Researcher: A binder has to pay for stripping water from its site, by fitting nonpolar surfaces closely and giving buried polar groups new partners. How does that play out on intracellular protease 1 from Methanomassiliicoccales, with a 70-residue minibinder?

The target sequence: MHTGILVYDTCAQFEVMFASWILKDKGEVVTYGLEMRDYESMEGFRLRPHRLLEDMIPDEISLFIIPGGQPDVIAGNMILGKKLRGLNDRGKLLAAICGGPVHLGKAGVLQGKRFTTSVYEERKGDFEGGTYVDEDLVEDGNVITAWPNAYADFAIALGRRMNAFKDEAEEQQVIHIIKEFKRE

The starting design: SDDDRDRSARVALAQLRRLVRRLRRNPNDPGLMFFLFISLRYYARNSPNFADEFQELLDELYEIYRRVQQ

Co-folded model of the target and the binder:
Amino acid sequence: MHTGILVYDTCAQFEVMFASWILKDKGEVVTYGLEMRDYESMEGFRLRPHRLLEDMIPDEISLFIIPGGQPDVIAGNMILGKKLRGLNDRGKLLAAICGGPVHLGKAGVLQGKRFTTSVYEERKGDFEGGTYVDEDLVEDGNVITAWPNAYADFAIALGRRMNAFKDEAEEQQVIHIIKEFKRE
Amino acid sequence: SDDDRDRSARVALAQLRRLVRRLRRNPNDPGLMFFLFISLRYYARNSPNFADEFQELLDELYEIYRRVQQ
């Protein structure tokens, strides 16, 4: 059982780096791409996926994370849609941030669910059947969605859902590190 | 393709304009400001047919940033 993270051209890696850091102690973090090639992140990182998304086995996933980016690079991809539906049908945790929720919407995963996204106003048609909530982070069942400014809260929420913190003290220490950037 | 790139840039421009307006109304949001600096700089560099529009929006973001520093 591992955490999967989607990689694609324009993906915003900063949005998922804290989540990846927290979750590495709970199991493997595995990146998936539609092709086995180097992708360019929004920040300019060259990212080679660990595995093909087509080869992903839904039963091996505990949590799948979709970073933001330009949705139209991969929106409507049939392999992505099939894999997201397979994860959803098995009750696996699905997390998406910024423009990432578009892919959940297009896969039909948001039917009957509360969610948020920073692109709602521009992409309402992609979210039919879901209930948009104007909050920075929304959890509903197996789905966790967030605005890009909430990338630290997104990581903490995923850590909680995956039982990544030993105790409340460790959780507060991590919160202090990633949200309160003070020397003293 | 160039047509796909332009369509994507047009959508991104609309989104990022709205987010800059949101930040202007509530400028004490360092996460959104950080995201907007990264995004606008990326698109200004990688969307040649819209570079001026993205640069203009990036200049607006910089003005918001300067006011928060005062």
């Amino acid at each position: 059982m591992h955490t999967g993270i989607l990689v694609y051209d324009t993906c915003a890696q900063f949005e998922v780096m804290f989540a990846s850091w927290i979750l590495k102690d709970k199991g493997e973090v595995v990146t998936y791409g539609l092709e086995m090639r180097d992708y360019e992140s929004m920040e300019g990182f060259r990212l080679r996926p660990h595995r093909l998304l087509e080869d992903m086995i839904p039963d091996e996933i505990s949590l799948f994370i979709i970073p933001g980016g330009q949705p139209d690079v991969i929106a409507g991809n049939m392999i992505l849609g099939k894999k997201l539906r397979g994860l959803n049908d098995r009750g696996k945790l699905l997390a998406a941030i910024c423009g990432g929720p578009v892919h959940l919407g297009k896969a039909g995963v948001l039917q009957g669910k509360r969610f948020t996204t920073s692109v709602y106003e521009e992409r309402k048609g992609d979210f039919e059947g879901g209930t948009y909530v104007d909050e920075d982070l929304v959890e509903d069942g197996n789905v966790i969605t967030a605005w890009p400014n909430a990338y630290a809260d997104f990581a903490i929420a995923l850590g909680r859902r995956m039982n990544a913190f030993k105790d409340e003290a460790e959780e507060q220490q991590v919160i202090h590190i990633i949200k309160e950037f003070k020397r003293e | 393709s160039d047509d796909d790139r332009d369509r994507s840039a047009r959508v991104a421009l609309a989104q990022l304009r709205r987010l800059v307006r949101r930040l202007r109304r509530n400028p004490n949001d360092p996460g959104l400001m950080f995201f907007l600096f990264i995004s606008l700089r990326y698109y200004a560099r990688n969307s040649p047919n819209f570079a001026d529009e993205f640069q203009e929006l990036l200049d607006e973001l910089y003005e918001i940033y300067r006011r928060v520093q005062q």

Modeller: The structures and outcomes here are all predictions, with no measured affinities behind them. The starting design has no reliable placement on the target. Each mutant is made from the best design so far and compared with it.

Researcher: What happens with V11Q in the binder's first helix and L32M in its second?

Modeller: The mutant ranks far higher, and both substitutions are carried forward. A defined interface appears: Q11 hydrogen-bonds to target R123, which valine's side chain cannot do, and the flexible M32 lies against target W147 and N149. Either substitution, or both, could be responsible.

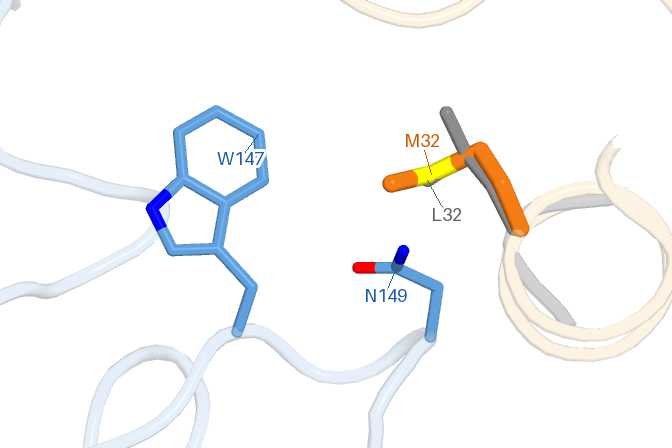
L32M beside target W147 and N149, with the old side chain gray, the new one orange and target residues blue. The close-ups each come from a single predicted structure, whose polar contacts are dashed; some don't hold up in repeat predictions, and the text doesn't count them.

Researcher: And S8P with R18Y, both in helix 1?

Modeller: The calculation strongly disfavors them, leaving no dependable binding mode. S8 rested against target Q70, while R18 hydrogen-bonded to the backbone of target S118, touched E121 and formed a salt bridge with E122. Tyrosine lacks arginine's charge and proline can distort a helix, so both are suspects.

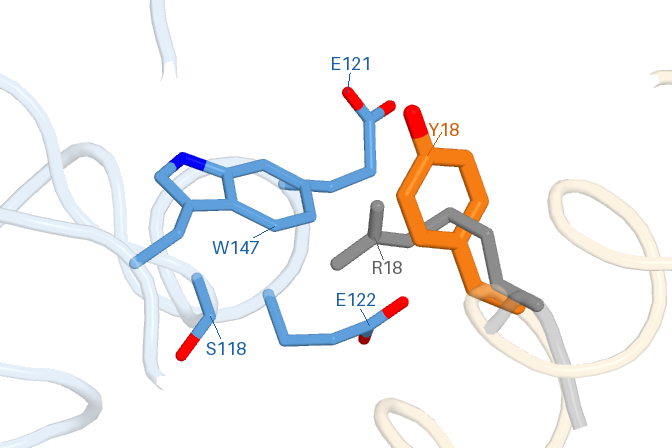
R18Y with target S118, E121, E122 and W147.

Researcher: What about Q15L in helix 1 and F35S in helix 2?

Modeller: That pair ranks far lower, and the binder's placement becomes uncertain. Q15 lay against target V119 and E122, and F35 against target F14, C98 and P148. A small, polar serine probably cannot cover that nonpolar patch, though this mutant does not separate the two effects.

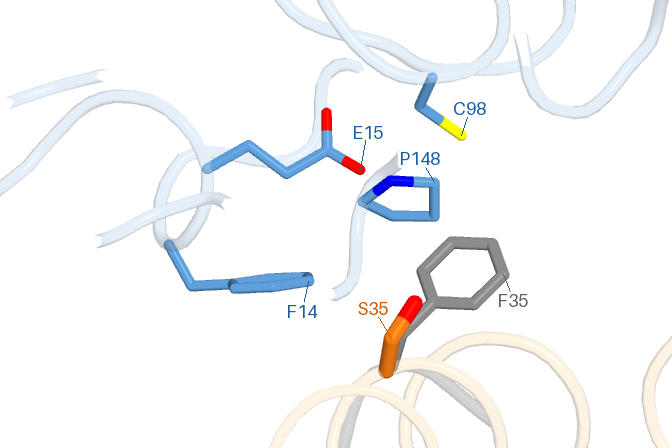
F35S with target F14, E15, C98 and P148.

Researcher: How do the helix 1 neighbors R18N and L19Y fare?

Modeller: They are heavily disfavored, with no convincing complex. Asparagine is neutral and probably too short to reproduce R18's links to target S118 and E122. L19 sat against target W147, where a bulkier tyrosine may not fit.

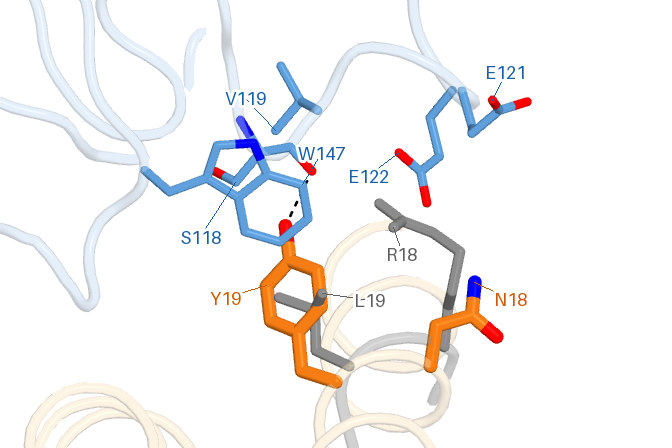
R18N and L19Y with target S118, V119, E121, E122 and W147.

Researcher: Suppose helix 2 takes I38K and Y42F.

Modeller: It ranks much lower and no longer docks reliably. I38 contacted target F14, M42 and E43, and binder Y42 contacted target T10 and M42. Lysine could in principle pair with that glutamate, but burying its charge beside two nonpolar residues may be costly. The loss of tyrosine's hydroxyl could also matter.

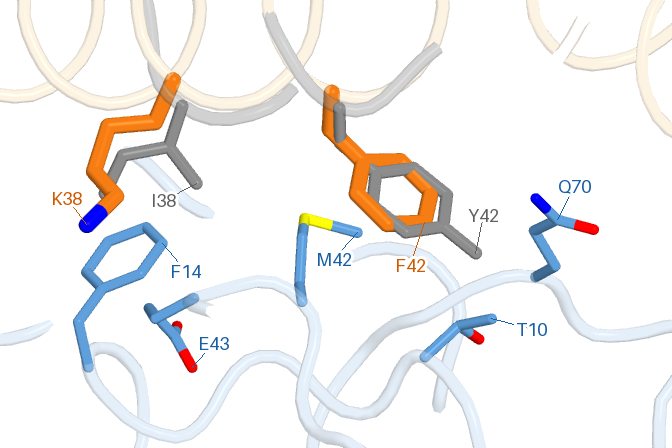
I38K and Y42F with target T10, F14, M42, E43 and Q70.

Researcher: What of L19I, together with D29H in the loop after helix 1?

Modeller: This mutant ranks far lower, without a settled position on the target. D29 hydrogen-bonded to target N149, and histidine may not match that geometry. Isoleucine remains nonpolar but branches closer to the backbone than leucine, which could spoil the fit against target W147.

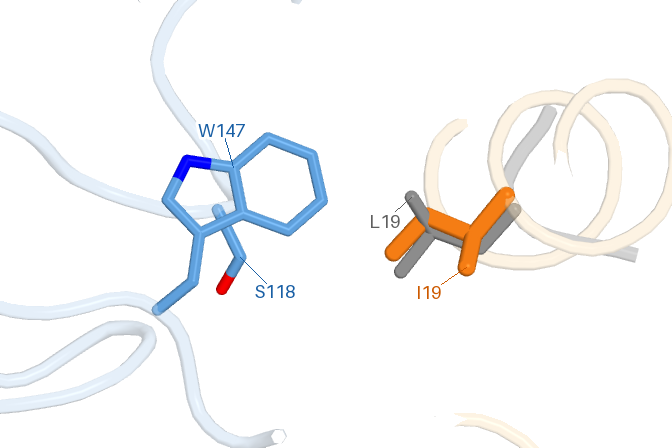
L19I with target S118 and W147.

Researcher: And S8P paired with F35Q?

Modeller: The calculation strongly disfavors it and yields no trustworthy interface. Glutamine is longer than serine, but still offers a polar group where a ring met target F14, C98 and P148. Proline again replaces the serine beside target Q70, so the loss cannot be assigned to position 35 alone.

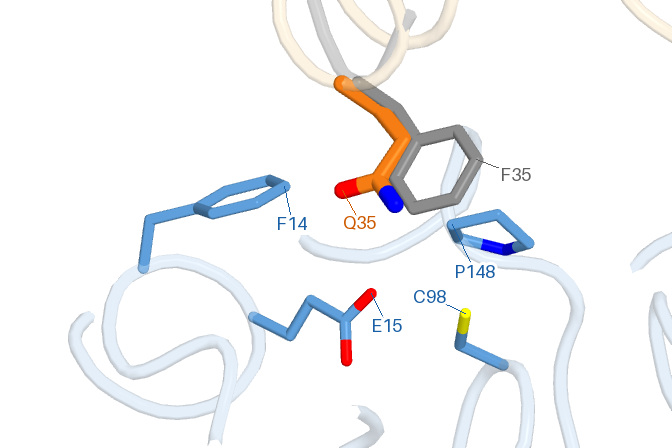
F35Q with target F14, E15, C98 and P148.

Researcher: What do A14H and Q15L do in helix 1?

Modeller: The ranking is essentially unchanged, and neither is kept. Binder position 14 only grazes target E122 with either residue. L15 retains the contact with target E122 but loses V119, and binder Y42 loses target T10. Since leucine is tolerated here, F35S looks the likelier cause of the earlier drop with Q15L.

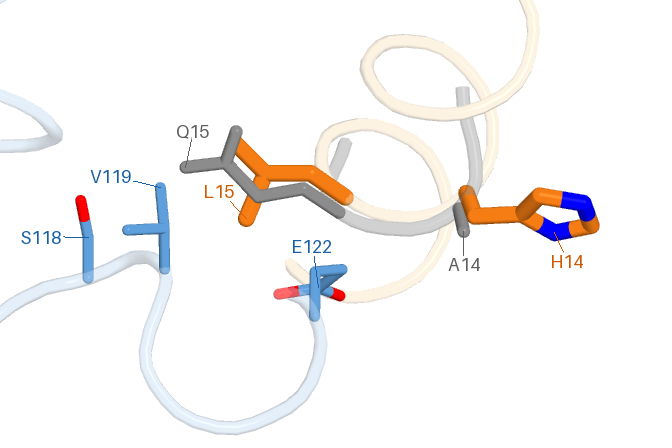
A14H and Q15L with target S118, V119 and E122.

Researcher: How about Q11F and Q15M, a helical turn apart?

Modeller: They are strongly favored, and both join the best design so far. Position 11 gives up its hydrogen bond to target R123, and the ring instead nestles among target Q70, P71, V119, E122 and R123. Even charged side chains have carbon stems to pack against, and covering them plausibly outweighs an exposed hydrogen bond. M15 meets target V119 and E122 as glutamine did, but with a less polar side chain.

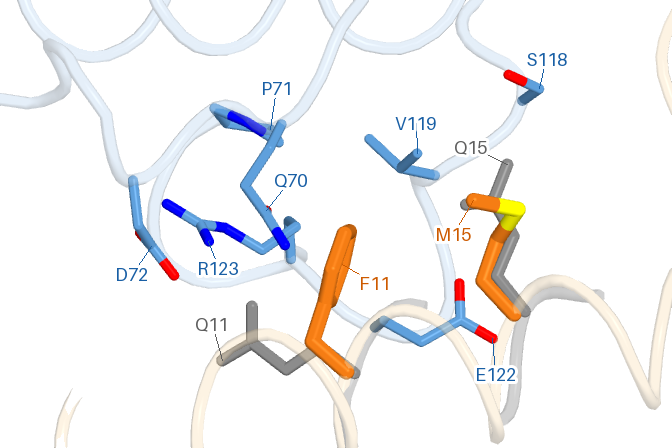
Q11F and Q15M with target Q70, P71, V119, E122 and R123.

Researcher: What follows from S39A in helix 2 and D52P in helix 3?

Modeller: The mutant ranks higher, so both are carried forward. Position 39 just brushes target M42 before and after, and position 52 makes no lasting target contact. The contacts do not explain the gain; an effect on the binder's own fold is possible.

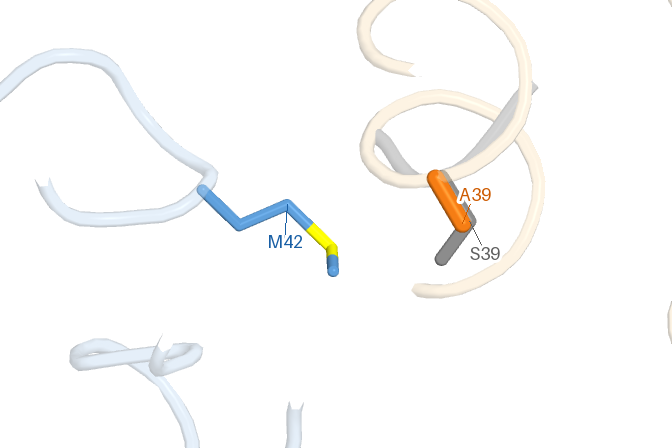
S39A with target M42.

Researcher: And F34Y with F35V in helix 2?

Modeller: They rank far lower, and the complex becomes uncertain. F34 lay against target F14 and Y151, where an added hydroxyl might be buried without a partner. Valine keeps position 35 nonpolar but is probably too small to span target F14, C98 and P148.

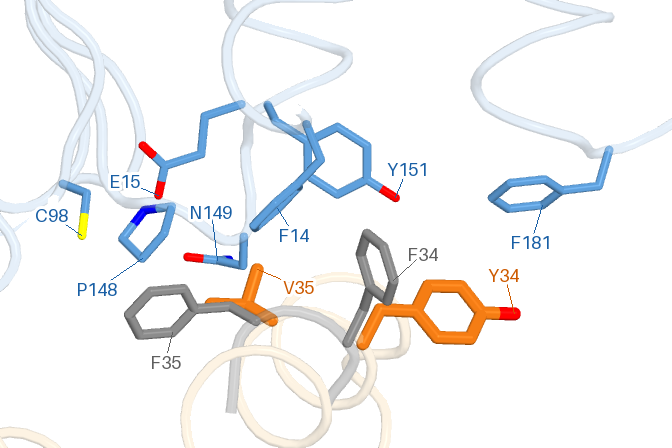
F34Y and F35V with target F14, C98, P148 and Y151.

Researcher: What about I38V and N46H in the same helix?

Modeller: The result is about level, and neither is adopted. Valine preserves isoleucine's contacts with target F14 and M42, suggesting that a slightly smaller nonpolar residue suffices. Position 46 has no consistent target partner either way.

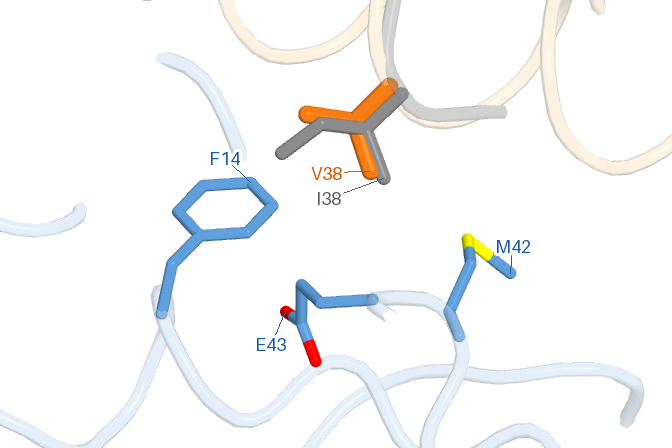
I38V with target F14, M42 and E43.

Researcher: Suppose I38V comes with the reversion F11Q.

Modeller: That is disfavored. Position 11 trades its broad packing for the hydrogen bond to target R123, while V38 keeps the same partners. Target Q70 loses contact with binder S8 and gains binder Y43. Because I38V was tolerated alongside N46H, losing the ring is the likelier cause.

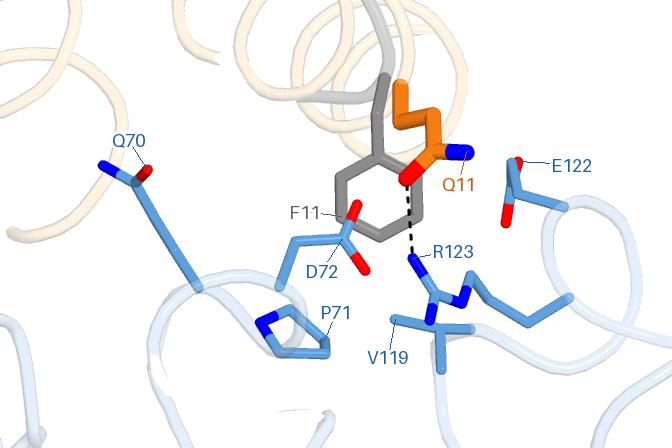
F11Q with target Q70, P71, V119, E122 and R123.

Researcher: How do R22E in helix 1 and G31Y in helix 2 compare?

Modeller: They rank much lower, with no reliable docking. R22 formed a salt bridge with target D134 and leaned on W147, so glutamate would put like charges together. G31 only skimmed target N149 and Y151, and there may be no room for a tyrosine.

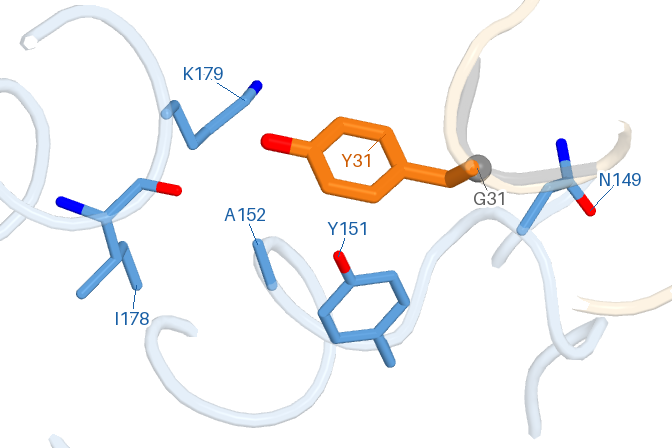
G31Y laid onto the earlier design's pose, with target N149, Y151, A152, I178 and K179.

Researcher: And R22K with D29A?

Modeller: The calculation disfavors this mutant. Lysine retains the positive charge, yet holds on to neither target D134 nor W147, suggesting that arginine's reach and flat head matter. Alanine removes D29's like-charge approach to target D136, but also its hydrogen bond to N149. A new backbone hydrogen bond between binder S8 and target Q70 evidently does not compensate.

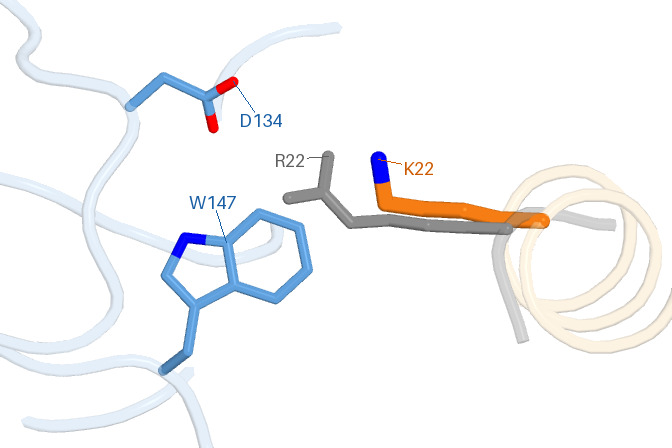
R22K with target D134 and W147.

Researcher: What happens with M15Y and R22F in helix 1?

Modeller: The pair ranks far lower and leaves the binding mode unresolved. A rigid tyrosine may crowd target V119 and E122 where methionine could bend. Phenylalanine might still lie against target W147, but cannot replace the salt bridge to D134.

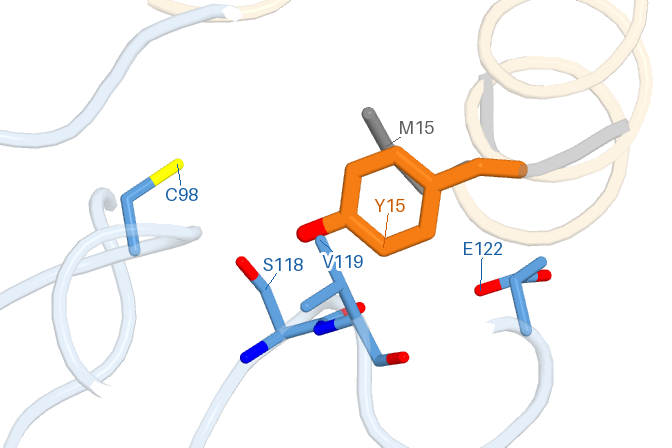
M15Y laid onto the earlier design's pose, with target C98, S118, V119 and E122.

Researcher: And F11L with R18N?

Modeller: They are strongly disfavored, although a complex is still predicted. L11 merely grazes target D72 and R123, losing the ring's broad packing. N18 hydrogen-bonds to target E122, but the salt bridge and the contacts with S118 and E121 are gone. Binder R7 gains a salt bridge to target D72, apparently too little to offset these losses.

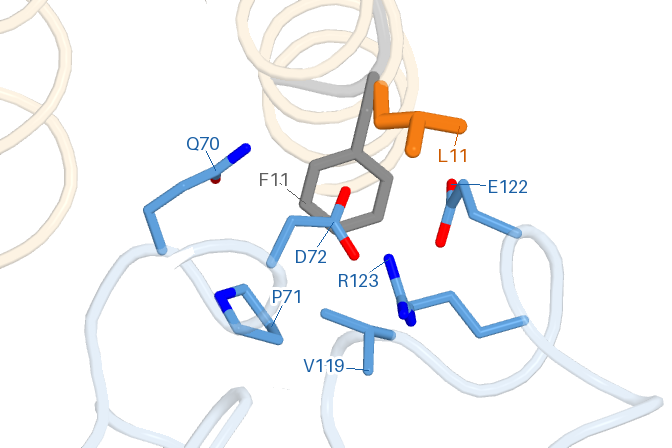
F11L with target Q70, P71, D72, V119, E122 and R123.

Researcher: Which design comes out best overall?

Modeller: The one carrying V11F, Q15M, L32M, S39A and D52P. It ranks far higher than the start, and its interface is predicted with confidence.

Its sequence: SDDDRDRSARFALAMLRRLVRRLRRNPNDPGMMFFLFIALRYYARNSPNFAPEFQELLDELYEIYRRVQQ

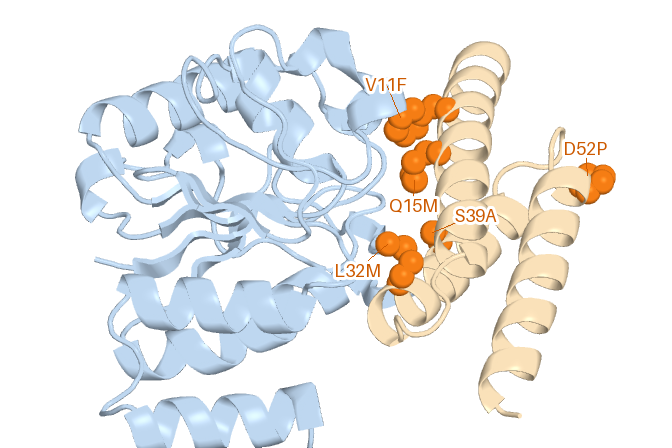
The whole final complex, with the target pale blue, the binder pale orange and side chains that differ from the start as orange spheres.

Researcher: So what does this target want from a binder?

Modeller: The predictions favor two helices presenting well-fitted nonpolar side chains, supported by specific polar contacts. Since the substitutions came in pairs, preferences at single positions are inferences.

On helix 1, they favor phenylalanine at 11, reaching across target Q70, P71, V119, E122 and R123, with a flexible methionine at 15 beside it and leucine at 19 against target W147. Arginines at 18 and 22 pair with target E122 and D134. In the loop, D29 hydrogen-bonds to target N149 despite the nearby D136.

On helix 2, they favor methionine at 32 against target W147 and N149, and phenylalanines at 34 and 35 around target F14. Isoleucine or valine suits 38, which joins binder Y42 against target M42. Binder S8 and Y43 add hydrogen bonds to target Q70.

The disfavored mutants suggest avoiding proline at 8, glutamine or leucine in place of F11, small or polar residues at 35, lysine at 38, and tyrosine at 15, 19, 31 or 34. Every mutant that replaces R18, L19, R22 or D29 ranks lower, even those with lysine for arginine or isoleucine for leucine, so side-chain shape appears to matter alongside charge and polarity.